# Side-chain replacements in a nanobody against an insect chemosensory protein

The target was a chemosensory protein from Neoptera.

Target sequence: MKSLLILCLVIAAVWARPETYDTRYDDFDAETLVENVRLLKAYGHCFLGTGPCTPEGSDFKKTIPDALRTGCGKCTAKQRHLIRVVVQGFRSKTPDLWQQLVKKEDPNGQYKEIFTRFLNGSD

Starting nanobody, numbered sequentially: QVQLVESGGGLVQPGGSLRLSCAASGFTLSKDFMIWVRQAPGKGPEWIAYILQRKTYTRDDSTKGRFTISRDNAKNTLYLQMTSLKPEDTALYYCARPPSEDDDDYYRGPGTQVTVSS

Co-folded model of the target and the binder:
């Protein structure tokens, strides 16, 4: 009983921690975003601070520095998928914007290894 | 020559409805990515809706179920239907065509003022 109760408390603490990024936009349609270059460019400019943001774009922008530094350490499963789709879209369809985003967020390449490991992972 | 001209704004009481129009010329709306943006006094510009081919998006947090974007391809006109208007919806509303691969220009109209006040 005590050992099972302690295990339940440990499990609950792990699963009860809401230290994930805001989940309001976890159902965002990233596939539609990356299939339209105009929409992709508009979100890129939102993240760079050179254009207007949607509400979800503003929330995504706020999480970029921590997600980069931690390899998406606070991401939900849905957020990991969204970020991988969007990053692949930037890299393949708007590489100039991708380079600007990398320069803004990680100019010294300090987080390249941890973030690349995240991008290539599967959960 | 791309032109965008909004209309349908005005003064309306809280809870009221407005339908904004954006008449486009110089390009075909049905093939393009179009957005509605609002700018309230003292705030930066804010996307509120977009239309892309057959898919639409309307922001869900403050406009949940109240704003609907649509277009009429025969009239080359974009619409924003607004219902249950609140004082915080007071802003200049304009339509826009963001930059593309072949055209780096951001086209917008002059906007139409929406004022929600009792």
């Amino acid at each position: 009983m005590k050992s099972l109760l302690i295990l339940c408390l440990v499990i609950a603490a792990v699963w009860a921690r809401p230290e994930t990024y805001d989940t309001r936009y976890d159902d965002f349609d990233a596939e539609t975003l990356v299939e339209n270059v105009r929409l992709l460019k508009a979100y890129g400019h939102c993240f760079l601070g050179t254009g207007p943001c949607t509400p979800e774009g503003s929330d995504f922008k706020k999480t970029i520095p921590d997600a980069l530094r931690t390899g998406c350490g606070k991401c939900t499963a849905k957020q990991r998928h969204l970020i991988r789709v969007v990053v692949q879209g930037f890299r393949s369809k708007t590489p100039d914007l991708w380079q600007q985003l990398v320069k803004k967020e990680d100019p010294n390449g300090q987080y390249k290894e941890i973030f690349t490991r995240f991008l290539n992972g599967s959960d | 020559q791309v032109q965008l001209v909004e209309s349908g704004g005005g003064l309306v009481q809280p809870g009221g409805s407005l339908r904004l129009s954006c008449a486009a010329s110089g390009f075909t709306l049905s093939k393009d990515f179009m957005i509605w943006v609002r700018q309230a006094p003292g705030k930066g510009p804010e996307w509120i809706a977009y239309i892309l081919q057959r898919k639409t998006y309307t922001r869900d947090d403050s406009t949940k179920g109240r704003f609907t974007i649509s277009r009429d391809n025969a009239k080359n006109t974009l619409y924003l239907q607004m219902t249950s208007l609140k004082p915080e919806d007071t802003a200049l509303y304009y339509c826009a065509r963001p930059p593309s691969e072949d055209d780096d220009d951001y086209y917008r109209g002059p906007g139409t003022q929406v004022t929600v006040s009792s």

Every structure and binding effect described here was predicted by computation, not measured.

## CDR3 and its neighbors

The first variant carried P99Y in CDR3, where the proline only grazed target R38. Computed binding was essentially unchanged, and the starting design remained the template. The tyrosine lay against target K41, A42 and H45 and made a backbone hydrogen bond to R38, while binder D104 gained a salt bridge with target K41. Binder Y50, D61 and S100 lost packing contacts, which may have offset these gains.

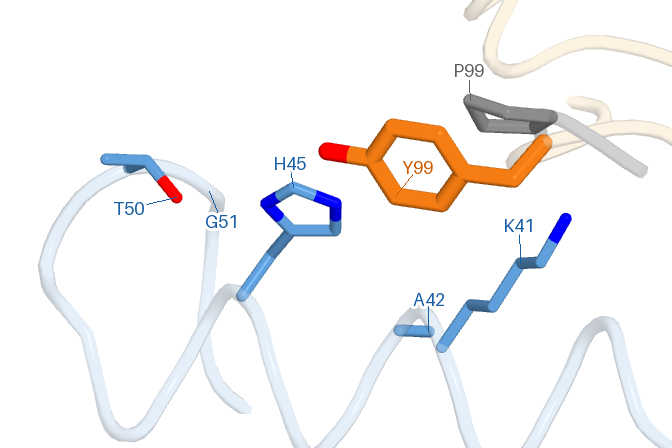
P99Y near target K41, A42 and H45, with the old side chain gray, the new one orange and target residues blue. These views use one predicted model apiece and draw its polar contacts as dashes; the text follows the consensus of the predictions, so the two can differ.

P99Q replaced the same proline, at the fringe of target R38, with glutamine. Computed binding went down, and the template was kept. The complex could not be modelled reliably, so contacts did not explain why glutamine fared worse than tyrosine.

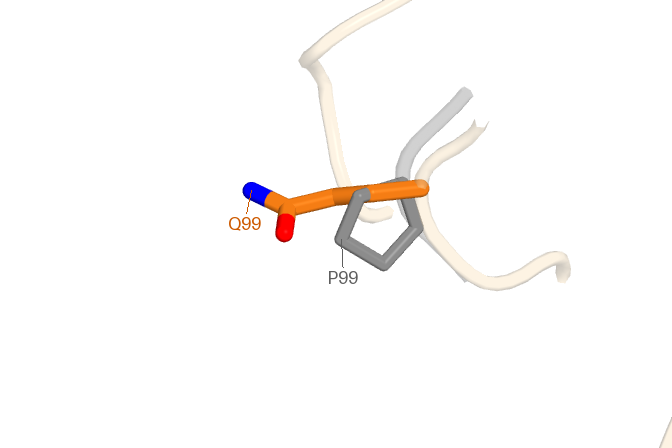
P99Q, with no target residue near enough to be drawn.

The next variant combined L52N in CDR2 with R97E and P99W in CDR3. Binder L52 had rested against target N36, while R97 held its positive charge near that of target R38, which P99 grazed. The combination was computed to be unfavorable and was dropped. No dependable binding geometry emerged, and no single replacement could be blamed.

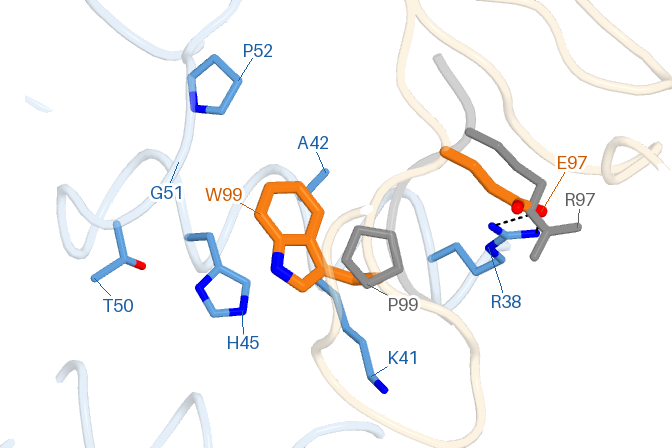
P99W and R97E near target R38, K41, A42 and H45.

## CDR2 beside target L39

Y50N put a small amide in place of a CDR2 tyrosine that had leaned on target L39. Computed binding went up sharply, and this variant became the template. N50 made no consistent contact with the target, and binder K55 lost its packing against target T32, so the contacts did not explain the gain. Possibly the bulky ring had kept neighboring residues from settling against the target.

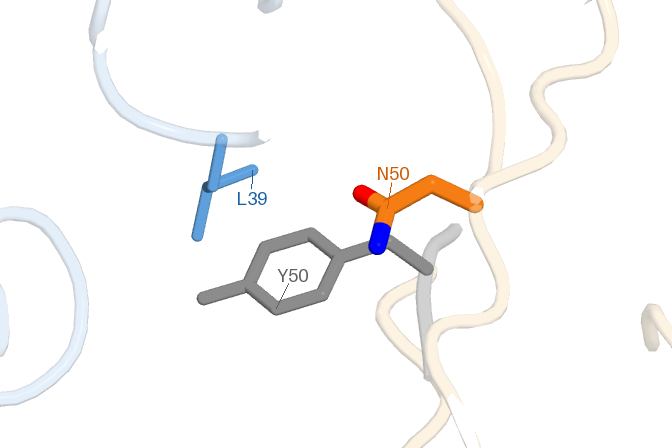
Y50N beside target L39.

## The loops facing target R38 and P52

F33Q in CDR1 came together with P99K and E101D in CDR3. Binder F33 had covered target R38, L39 and A42. P99 had touched target H45 and made a backbone hydrogen bond to R38, and E101 had brushed target R38 and K41. This set was computed to be strongly unfavorable and was discarded. The nanobody could not be placed with confidence. Lost hydrophobic surface or a new lysine near the positive target R38 and K41 might have contributed.

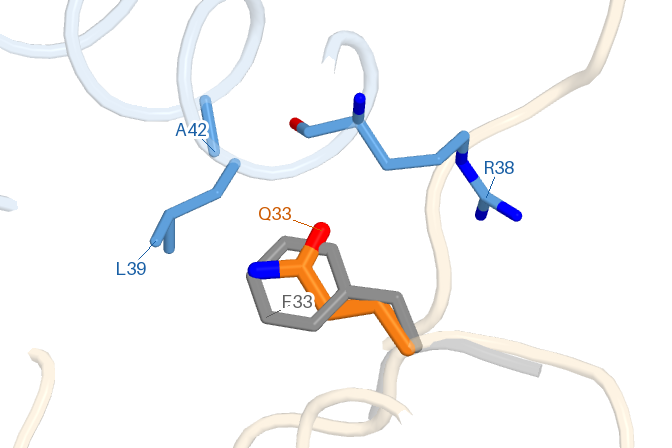
F33Q overlaid on the template's pose, with target R38, L39 and A42.

Another variant joined D32Y, Y57D and Y106S, one in each CDR. Binder D32 had formed a salt bridge with target R38, Y57 had no stable partner in this template, and Y106 had rested on target P52. Computed binding fell steeply, and the template stayed. There was no reliable model of the complex. Giving up a salt bridge and a ring contact together was a plausible cause, though the effects were not separated.

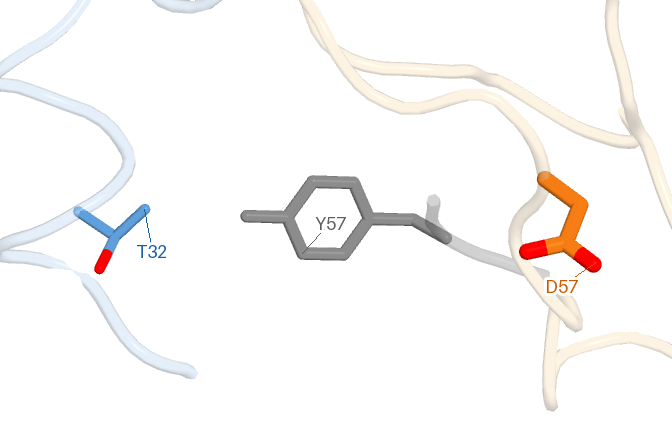
Y57D overlaid on the template's pose, with target T32.

Y106L alone exchanged the CDR3 ring on target P52 for a branched aliphatic side chain. It was computed to be unfavorable and was not kept. Leucine found no lasting contact, and the nanobody shifted: its N50, L52 and Y57 reached target E56, T32 and Y25, respectively. Binder D32 lost its salt bridge, and F33 left target R38 and A42. Aromatic rings stack well on proline, so Y106 may have helped fix the nanobody's orientation.

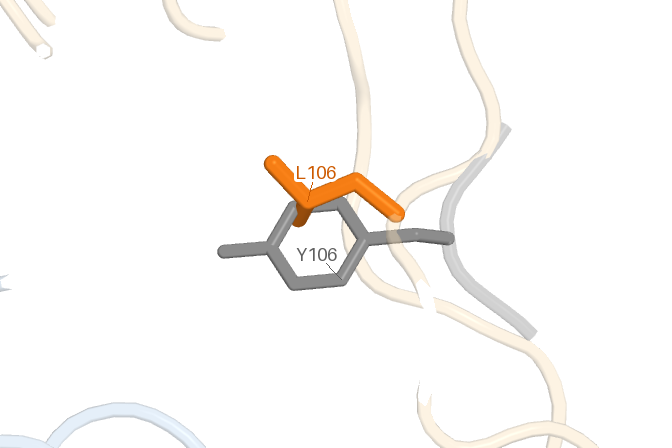
Y106L with the old binder overlaid on the new pose and no target residue near enough to be drawn.

F33T placed a small polar residue where the CDR1 phenylalanine had covered target R38, L39 and A42. Computed binding held about level, and the template retained F33. Threonine still touched target R38 and added a hydrogen bond to N36. Binder R59, D61 and R97 gained contacts, whereas L52 left target N36 and P99 lost its backbone hydrogen bond. These exchanges apparently balanced, suggesting that position 33 did not require a ring.

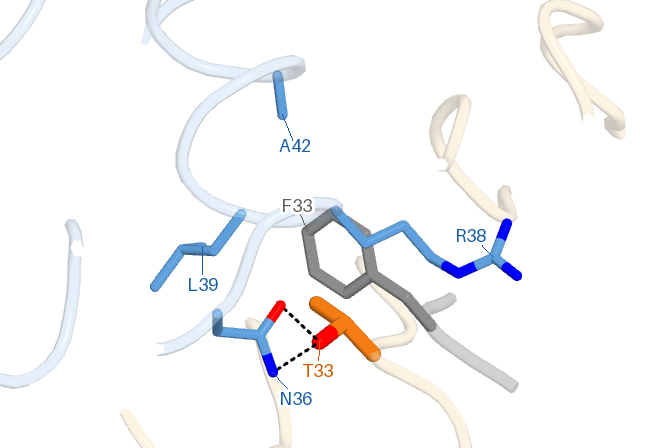
F33T among target N36, R38, L39 and A42.

## CDR3 along the target helix

S100T added a methyl group to a CDR3 serine that lay against target R38 and made a backbone hydrogen bond to K41. The replacement was computed to be favorable and joined Y50N in the template. Threonine preserved both contacts, and binder R59 gained a hydrogen bond to the backbone of target C53. Because threonine branches close to the backbone, it may have steadied the loop in a useful shape.

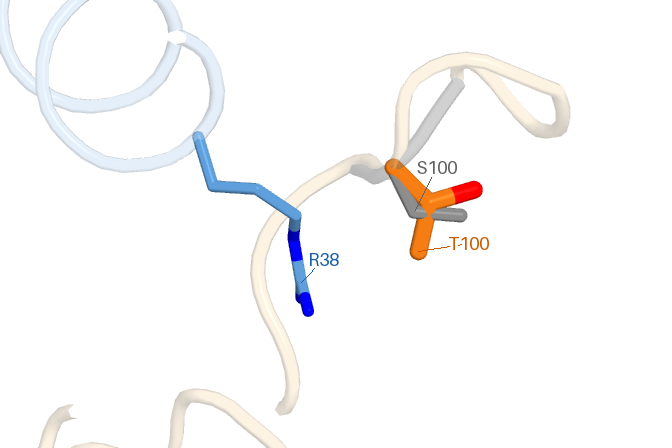
S100T beside target R38.

Y106L was then made in this template, where the tyrosine touched target H45, G51 and P52. Computed binding went down sharply, so Y106 stayed. Leucine again held no stable contact, and the nanobody moved, bringing its N50, L52 and K55 to target E56, F28 and D27. As before, binder D32 and F33 lost their hold on target R38. The larger penalty may have reflected the broader surface that the ring now covered.

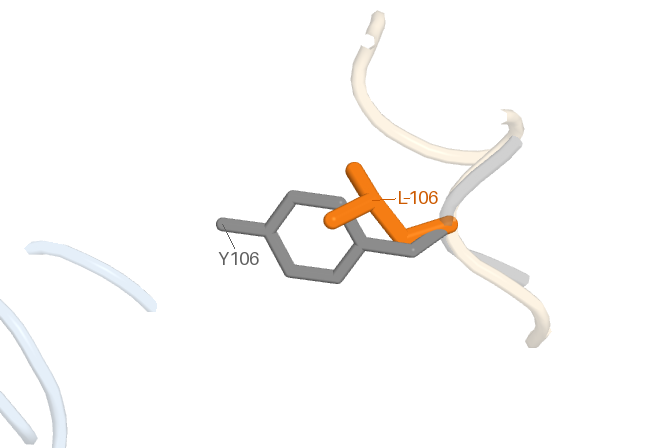
Y106L in the T100 template, with the old binder overlaid on the new pose and no target residue in drawing range.

E101Y substituted an aromatic ring for a CDR3 glutamate that only skimmed target V37 and K41. This was computed to be strongly unfavorable and was set aside. No trustworthy arrangement of the complex emerged. Despite its sparse contacts, the glutamate may have mattered through attraction to the positive target R38 and K41, since charges act at a distance.

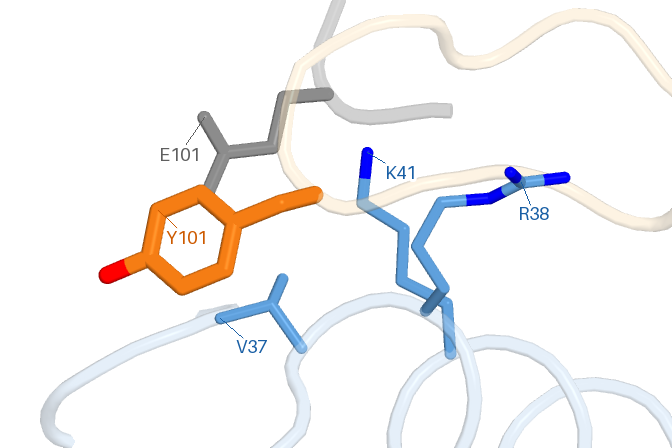
E101Y overlaid on the template's pose, with target V37, R38 and K41.

The following variant combined F33L, P98G and Y106F. Binder F33 had covered target R38, L39 and A42, P98 had made a backbone hydrogen bond to target R38, and Y106 had touched target H45, G51 and P52. Computed binding went up, and all three entered the template.

L33 kept target R38 and L39, G98 had no regular partner, and F106 added target A42 to the tyrosine's contacts. Binder K31 gained a backbone hydrogen bond to target R38, and Y57 and P99 settled against target E56 and A42. Binder R97 no longer sat close to the like charge of target R38, although L52 and R59 each lost a contact. Glycine may have let CDR3 adjust while the other two replacements preserved hydrophobic packing, but none could be credited alone.

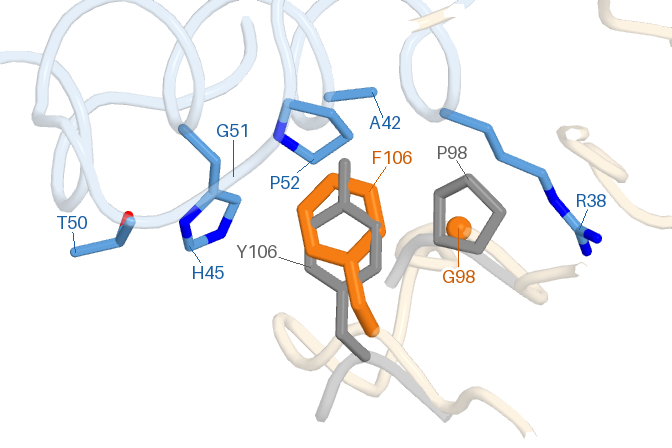
Y106F and P98G near target R38, A42, H45, G51 and P52.

E101Y was repeated in the updated template, where the glutamate lay against target V37 and R38, formed a salt bridge with R38 and made a backbone hydrogen bond to K41. Computed binding went down, and E101 was retained. Tyrosine kept only the backbone bond, and binder T100 lost its packing against target R38. Both results with this replacement were consistent with a useful negative charge at position 101.

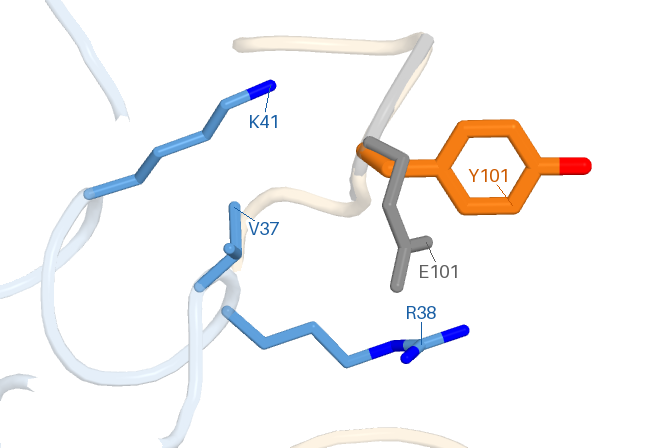
E101Y beside target V37, R38 and K41.

## CDR2 near target N36 and E56

L52Y enlarged the CDR2 residue that rested against target N36. The replacement was computed to be roughly neutral, and the template kept leucine. Tyrosine maintained that contact and also reached target R38, with packing and a hydrogen bond. Binder Y57 lost its packing against target E56, perhaps cancelling the benefit.

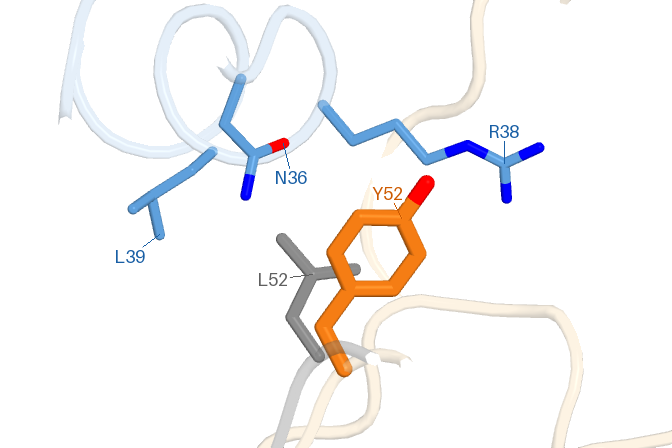
L52Y near target N36, R38 and L39.

Y57L replaced a CDR2 tyrosine that lay across target T54 and E56 and hydrogen-bonded to E56. It was computed to be unfavorable and was not adopted. Leucine sat instead among target F28, D29, T32, L33 and Y43, with a hydrogen bond between its backbone and that of D29. Binder E46 and T58 gained contacts, but R59 and D61 left target P55. The new contacts apparently did not repay the loss of the original hold on target T54 through E56.

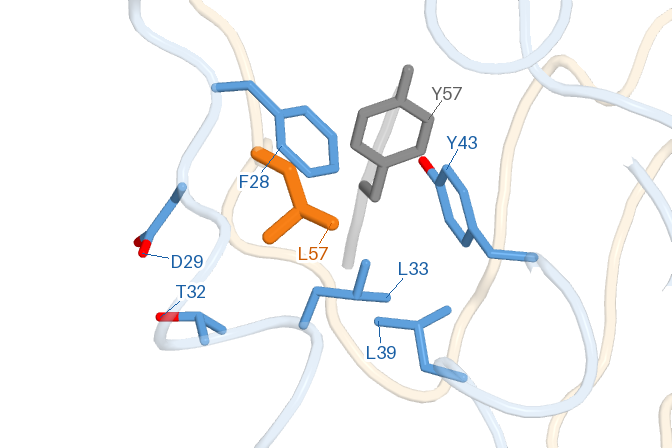
Y57L with the old binder overlaid on the new pose, near target F28, D29, T32, L33 and Y43.

## The whole interface

The best design carried F33L, Y50N, P98G, S100T and Y106F. Its computed binding was far better than that of the starting nanobody, and its interface was modelled with confidence.

Final sequence: QVQLVESGGGLVQPGGSLRLSCAASGFTLSKDLMIWVRQAPGKGPEWIANILQRKTYTRDDSTKGRFTISRDNAKNTLYLQMTSLKPEDTALYYCARGPTEDDDDFYRGPGTQVTVSS

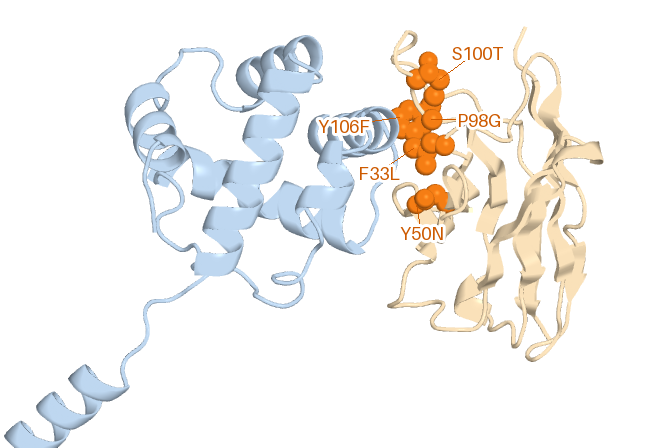
The final complex, with the target pale blue, the binder pale orange and side chains that differ from the start as orange spheres.

The predictions favored acidic binder residues facing the target's basic helix: D32 and E101 paired with target R38, and D104 with target K41. Threonine was preferred to serine at binder position 100, alongside the same helix. The models also favored an aromatic ring at 106, against target H45 and P52, and tyrosine over leucine at 57, beside target T54 and E56. Framework W47, never replaced, spanned target L39, A42, Y43 and P52 through T54, while binder V37 and P45 met target P52, and binder R59 and D61 met target P55.

At binder position 50, asparagine was strongly favored over tyrosine. Other positions allowed some latitude: 33 accepted threonine or, with accompanying replacements, leucine, and 52 and 99 each accepted tyrosine. The predictions argued against glutamine at 99, tyrosine at 101 and leucine at 57 or 106, and against gaining new contacts at the expense of those with target R38 or the stretch from P52 to E56.